Substitutions in a nanobody against ribosomal protein uL23

The surface this nanobody covered on the large ribosomal subunit protein uL23, from Bacteria candidate phyla, was mostly hydrophobic. It took in one face of a helix, a neighboring strand and a loop near the C terminus. All structures and binding effects described here were computed, and experiments might tell a different story.

Target sequence: MFSTTGRYVFRVDRNANKIEVKKAIEKVYDVHVVKVNIANVQGKSRRQGRVMGRTQDWKKAIVTLKQGEKISGLAEGI

Starting nanobody: QVQLQESGGGLVQAGGSLRLSCAASGNTRSILEMGWYRQAPGKEREFVAAIIILSIINYADSVKGRFTISRDNAKNTVYLQMNSLKPEDTAVYYCASNLGKYWGQGTQVTVSS

Folding the sequences together gives this model.
């Protein structure tokens, strides 16, 4: 999911922290990350009821890039 | 040089499941990102899912909740578990690394209604 406001949403491991996520994104995509917001997501909220009956918590990271930067190559690196 | 080899494609009925694998070999230490793309007949190749270091993952909206990307670092292998398959998921699926610097040969996934 990509946004014109320079915000990108990633799924991250439940043990992830903001600093690790920032560094990883900057390294992989060669961008400057201004802010990372981490939110917990209960597994139920993203399911369609077809899974093996286990609830899995996960985290999402809302990554805000420096103004004017984007990760367009993610979908267009083809 | 990195070589990527996909496997696991095939024919499956709508609502079914399929698991794709992408094994990397060669200079695998240079891999920062691995992802899946797909191309249906007459359409442009489109992004499906990517996994980078620290298991940071991004999915295309069309597959969220149905597809799961994962990695086995010991095997240098990335998987795409595809559940609740639909006819519109029919495509050649490609594994790619480092934002499309290296590509696999593609594996056909066909979902019949």
């Amino acid at each position: 999911m990509f946004s014109t406001t320079g915000r990108y949403v990633f799924r991250v491991d439940r043990n992830a922290n903001k600093i690790e996520v920032k560094k990883a994104i900057e390294k992989v995509y060669d961008v400057h990350v201004v802010k990372v917001n981490i939110a917990n997501v209960q597994g139920k909220s993203r399911r369609q009821g077809r899974v093996m009956g286990r609830t899995q918590d996960w985290k999402k990271a809302i990554v805000t890039l420096k103004q004017g930067e984007k990760i367009s190559g993610l979908a267009e690196g083809i | 040089q990195v070589q990527l080899q996909e496997s696991g494609g095939g024919l499956v009925q709508a609502g079914g499941s399929l698991r794709l694998s992408c094994a990397a070999s060669g200079n695998t230490r240079s891999i920062l990102e691995m992802g899946w793309y797909r191309q249906a007949p007459g359409k442009e190749r489109e992004f499906v899912a990517a996994i980078i270091i620290l298991s940071i993952i991004n999915y295309a909206d069309s597959v969220k909740g149905r597809f799961t990307i994962s990695r086995d670092n010991a095997k240098n292998t990335v998987y795409l578990q595809m559940n609740s398959l639909k006819p519109e998921d029919t495509a050649v699926y490609y594994c790619a690394s480092n934002l499309g610097k290296y590509w696999g040969q593609g594996t056909q996934v066909t979902v019949s209604s």

Residues are numbered sequentially along each chain, not by an antibody scheme. The target's helix presented E20, V21, A24, K27, V28 and Y29, its strand ran through V9 to V12 and led into D13, and its C-terminal loop held G73 to A75. Every substitution was made in the nanobody, and each variant was built from and compared with the best design so far.

Variant 1 combined L54M in CDR2 with G100T in CDR3. L54 had rested against the target's E20, while G100 had no lasting target contact. The pair brought a predicted loss and was dropped. The model could not place the variant reliably, so neither substitution could be singled out.

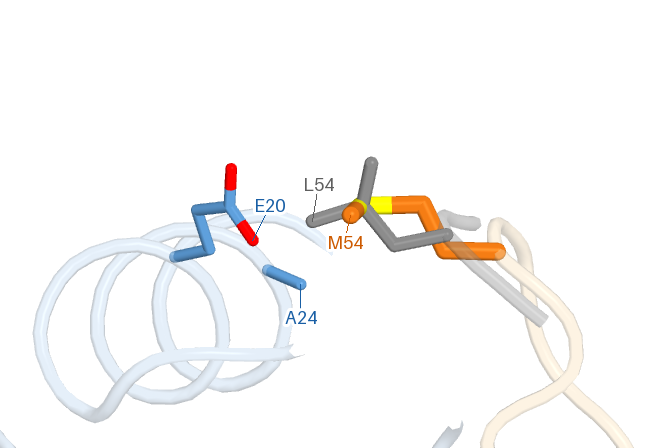
L54M near the target's E20 and A24, with the old side chain in gray, the new one in orange and target residues in blue. In every panel, a dashed line is a polar contact in that particular model; the discussion ignores those that don't recur across predictions.

Variant 2 paired L54Y with I57D, both in CDR2. L54 had touched E20, and the backbone of I57 had hydrogen-bonded to that of the target's R11. A large predicted loss followed, with no dependable binding arrangement. Aspartate favors extended strands less than isoleucine does and may have disturbed the backbone pairing, though the tyrosine could also have contributed.

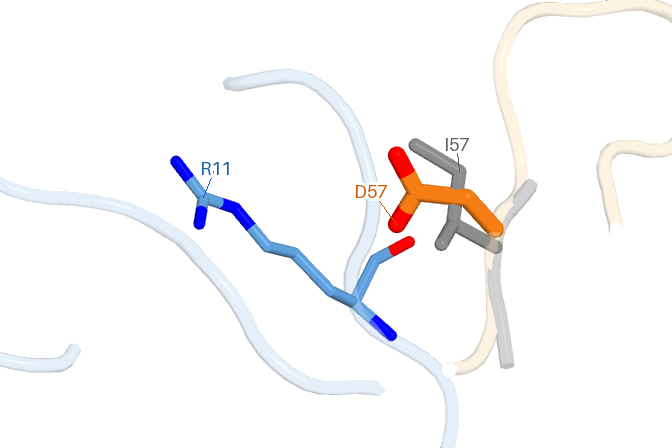
I57D beside the target's R11.

Variant 3 carried I53V and I56F in CDR2. I53 had lain against the target's A24 and V28, and I56 against F10, V12 and V21. This was computed to be unfavorable. V53 only grazed its former partners, while F56 reached additionally to A16 and A24. The shorter valine may have left a gap, or the ring may have crowded its site.

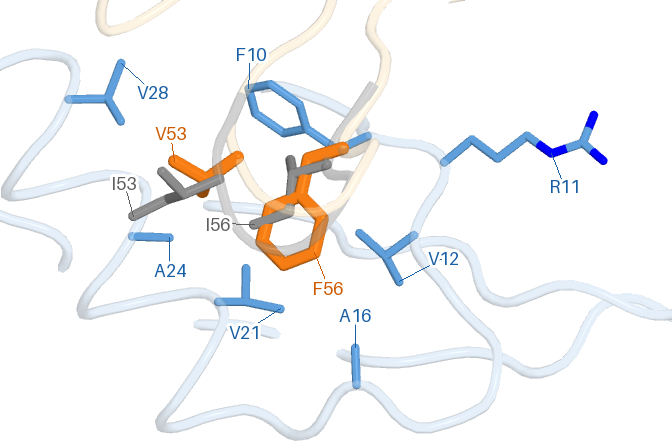
I56F and I53V with the target's F10, V12, A16, V21, A24 and V28.

Variant 4 introduced E33H in CDR1, where the glutamate had just brushed the target's V28. The result was a predicted gain, and H33 was carried forward. The histidine lay against both V28 and Y29. A largely uncharged ring plausibly suited this nonpolar end of the helix better than a carboxylate did in this design.

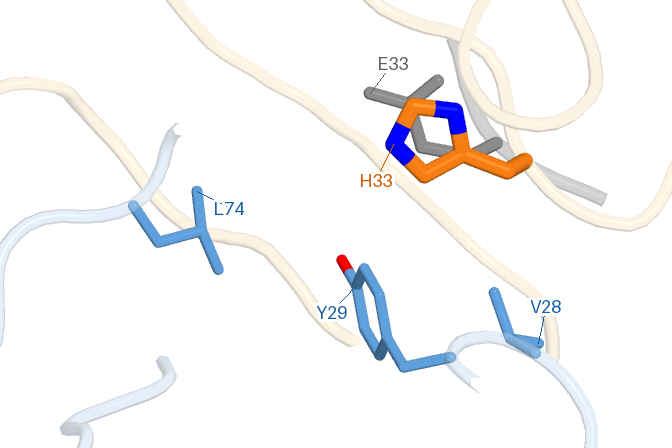
E33H near the target's V28, Y29 and L74.

Variant 5 made N58A in CDR2. The asparagine had hydrogen-bonded to the backbone of the target's V9 and touched F10 and L74. The substitution was computed to be strongly unfavorable, and the complex could not be modelled with confidence. This version of the loop may have relied on the asparagine to hold it in place.

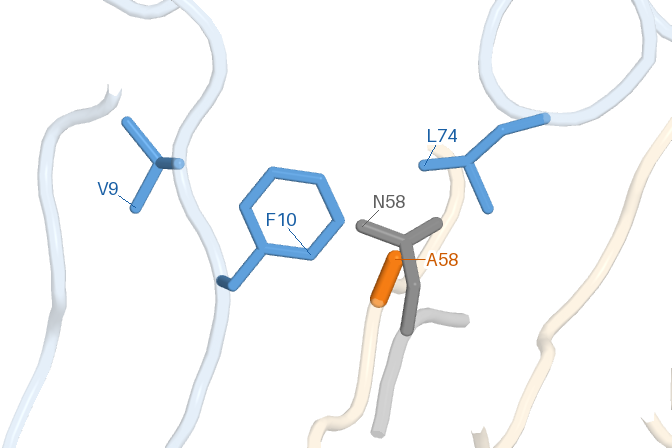
N58A with the target's V9, F10 and L74.

Variant 6 tested I52W at a CDR2 position that had nestled against the target's V28 and Y29. The predicted loss was large, and no trustworthy placement emerged. Tryptophan was probably too bulky for the space beside the helix.

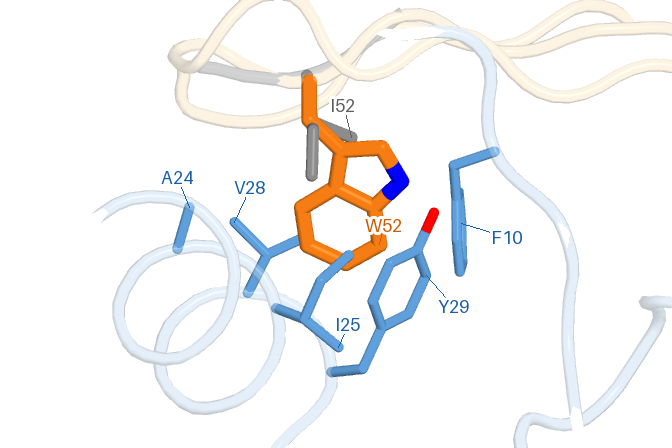
I52W, overlaid on the earlier design's pose, with the target's F10, A24, I25, V28 and Y29.

Variant 7 joined I52L with S55N in CDR2. I52 had contacted V28 and Y29, and S55 had only skimmed R11. Together they gave a predicted gain, and both were kept. L52 retained the same partners, while N55 lightly touched the target's R11, V12 and D13. Leucine's different branching or asparagine's longer polar reach could have helped, but their effects were not separated.

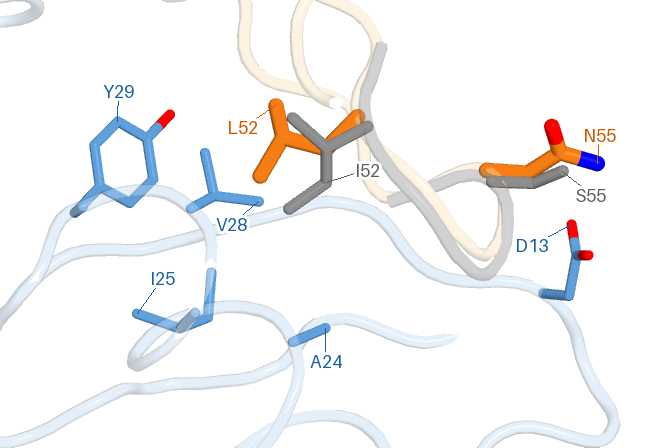
I52L and S55N with the target's D13, A24, I25, V28 and Y29.

Variant 8 restored the original glutamate through H33E, removing the ring that had lain against V28 and Y29. Predicted binding was essentially unchanged, and H33 stayed. E33 contacted V28 but not Y29. The histidine's earlier advantage thus seemed to matter less once L52 and N55 were present.

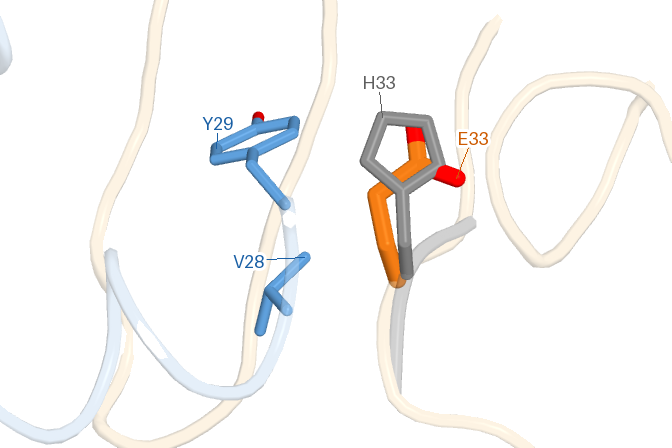
H33E beside the target's V28 and Y29.

Variant 9 combined L52Q with I57L. L52 had sat against V28 and Y29, and I57 had paired with the backbone of R11. The combination was computed to be highly unfavorable. Yet Q52 still touched V28 and hydrogen-bonded to Y29, L57 kept the backbone bond and leaned on R11, and the nanobody's L54 reached A24. Burying a polar amide may have cost more than these contacts returned, although I57L could have shared responsibility.

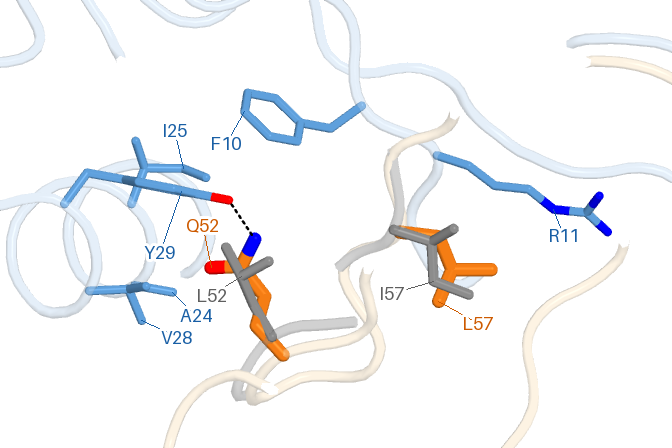
L52Q and I57L with the target's F10, R11, A24, I25, V28 and Y29.

Variant 10 placed L99P in CDR3, where the leucine had leaned on the target's Y29. It produced a predicted loss. Proline still touched Y29, so the contacts alone did not explain the result. Its short, rigid ring may have covered the tyrosine less well or constrained the loop.

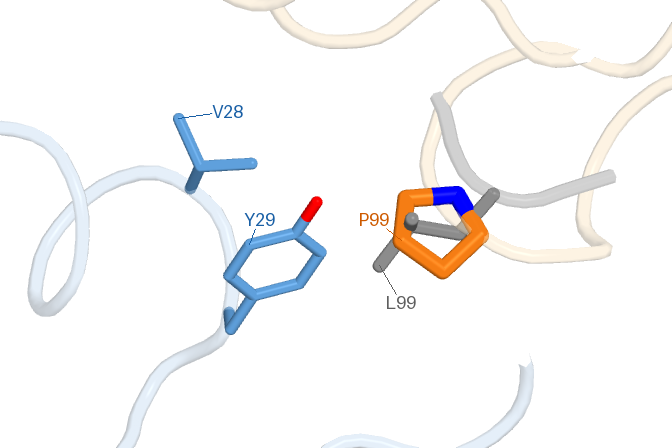
L99P near the target's V28 and Y29.

Variant 11 made L52P, replacing the leucine that met V28 and Y29. A large predicted loss resulted, and the nanobody's position became uncertain. Proline lacks both leucine's reach and a backbone NH, so it could have spoiled the packing and the shape of CDR2 together.

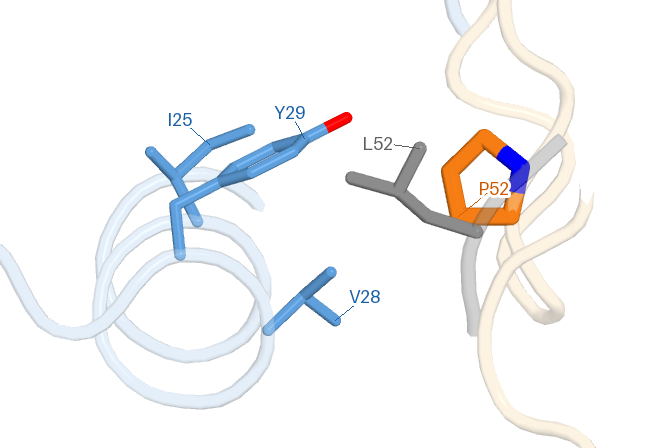
L52P with the target's I25, V28 and Y29.

Variant 12 tried L52F against the same V28 and Y29 patch. This was computed to be strongly unfavorable, again without a reliable model of the complex. Taken with the tryptophan result, it suggested that hydrophobicity was not enough and that the site had little room for an aromatic ring.

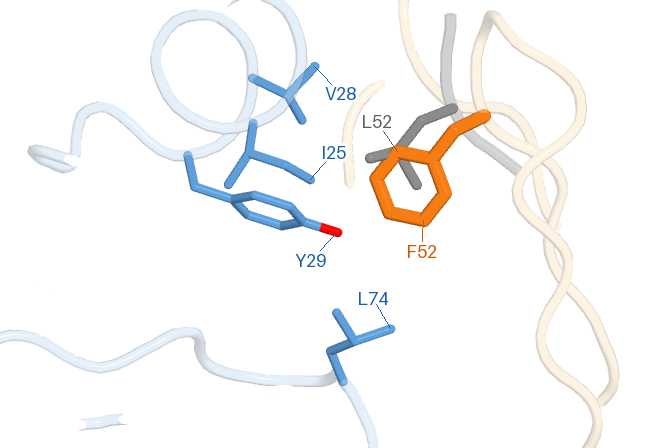
L52F with the target's I25, V28, Y29 and L74.

Variant 13 introduced L99Y at the CDR3 contact with Y29. The outcome was a large predicted loss, with no well-defined binding arrangement. Although tyrosines can stack on each other, the larger, stiffer side chain may not have fitted where leucine did.

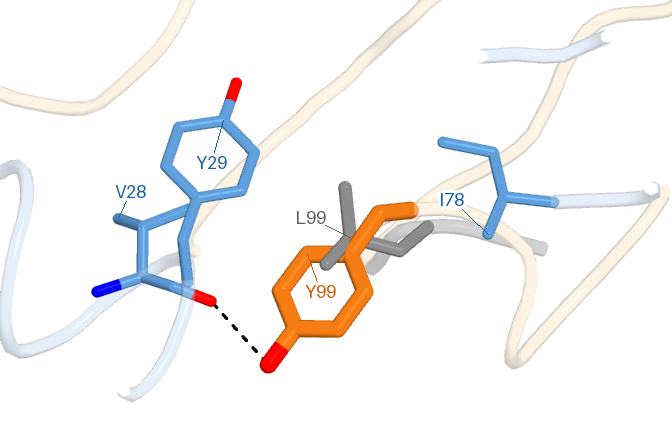
L99Y near the target's V28, Y29 and I78.

Variant 14 tested L54Y alone, at the position that rested on E20. Predicted binding stayed about level, so L54 remained. Y54 touched A24 as well as E20, but the nanobody's I53 lost its contact with V28, perhaps offsetting any benefit. This tolerance pointed to I57D as the likelier problem in variant 2, though the surrounding sequence had since changed.

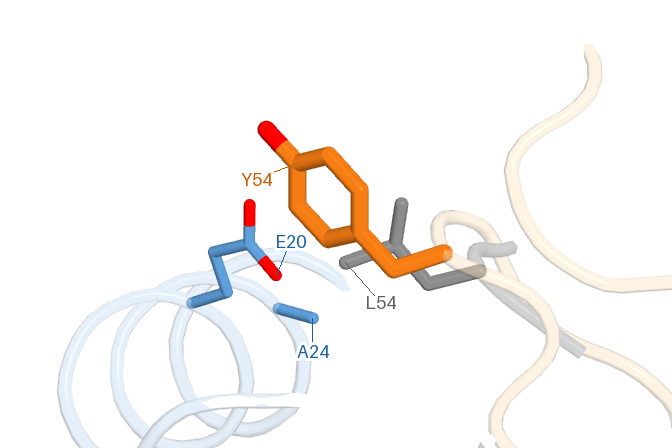
L54Y beside the target's E20 and A24.

Variant 15 repeated N58A, now in a design containing L52 and N55. As before, N58 had bonded to the backbone of V9 and touched F10 and L74. This time the substitution was computed to be favorable, and it was adopted. Alanine gave up the hydrogen bond but kept both hydrophobic partners. The contacts did not explain the reversal from variant 5. Possibly L52 and N55 seated the loop so that a small nonpolar residue fitted better.

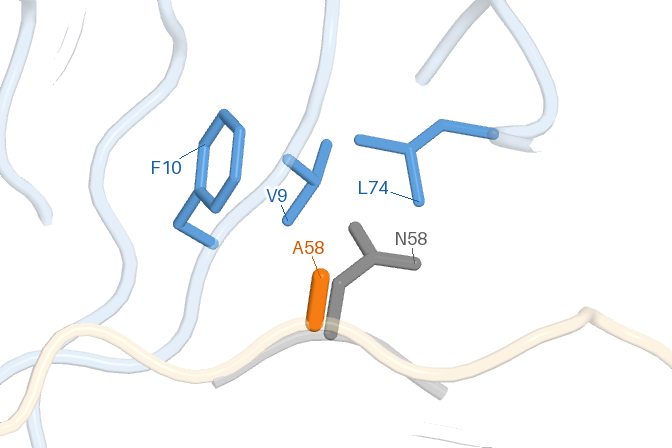
N58A with the target's V9, F10 and L74.

Variant 16 made L99I, changing the branching of the side chain that touched Y29. There was no appreciable predicted change, and L99 was retained. Isoleucine reached V28 as well as Y29, so the position appeared to accept either aliphatic shape.

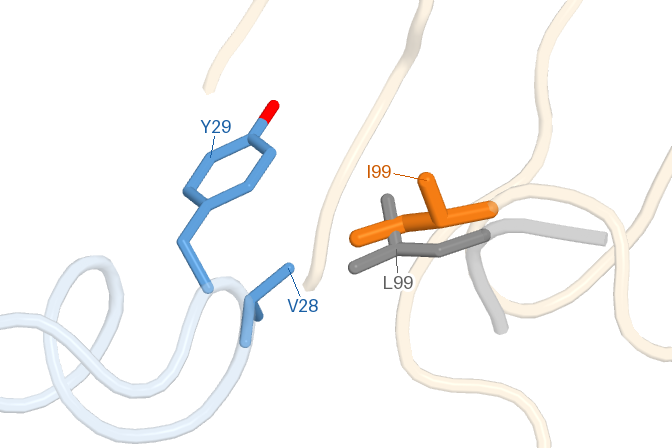
L99I near the target's V28 and Y29.

Variant 17 paired H33E with I57A. H33 had contacted V28 and Y29, and I57 had formed the backbone bond to R11. The pair gave a predicted loss and was not kept. A57 preserved the bond, but E33 no longer reached Y29, and the nanobody's L32 and I53 lost their contacts with K27 and V28, respectively. Since H33E alone had been neutral in an earlier design, the removal of the strand-favoring isoleucine was a plausible but unproven cause.

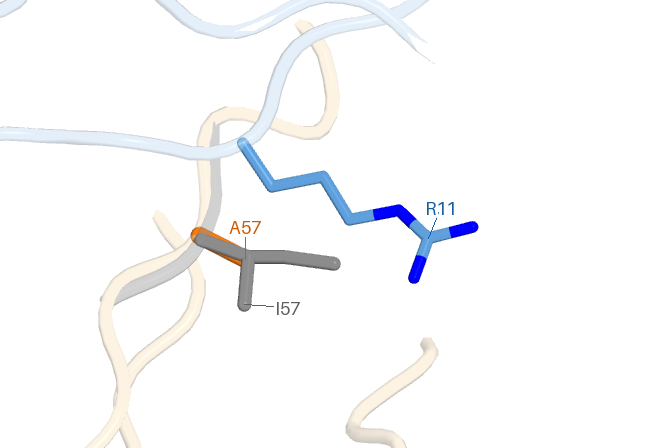
I57A beside the target's R11.

The best design overall was variant 15, carrying E33H, I52L, S55N and N58A. It showed a large predicted gain over the starting nanobody and had a confidently modelled interface, in which N55 hydrogen-bonded to the target's D13.

Final nanobody: QVQLQESGGGLVQAGGSLRLSCAASGNTRSILHMGWYRQAPGKEREFVAAILILNIIAYADSVKGRFTISRDNAKNTVYLQMNSLKPEDTAVYYCASNLGKYWGQGTQVTVSS

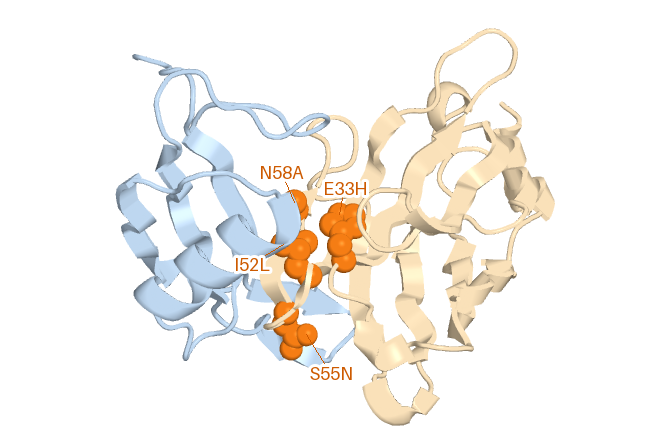
The final complex, with the target in pale blue, the nanobody in pale orange and the side chains that differ from the start as orange spheres.

The predictions favored a binder that covered the target's helix with medium-sized aliphatic side chains. Leucine or isoleucine at nanobody positions 52 and 99 suited the patch formed by V28 and Y29, and I53 lay over A24 and V28. Histidine at 33 helped in one setting and was dispensable in another. Position 54, against E20, accepted leucine or tyrosine.

Along the target's strand, the favored design set I56 against F10, V12 and V21, paired the backbone of I57 with R11, and offered the polar N55 to D13. Alanine at 58, against F10 and L74, was favored only with L52 and N55 in place, while framework F47 covered G73 and L74.

The predictions argued against aromatic rings or proline at 52, and against tyrosine or proline at 99. Glutamine at 52 and replacements of I53, I56 or I57 also fared poorly, though only as members of pairs. Overall, this surface favored closely fitting nonpolar side chains and an intact backbone pairing, and added bulk or extra contacts did not by themselves bring a predicted gain.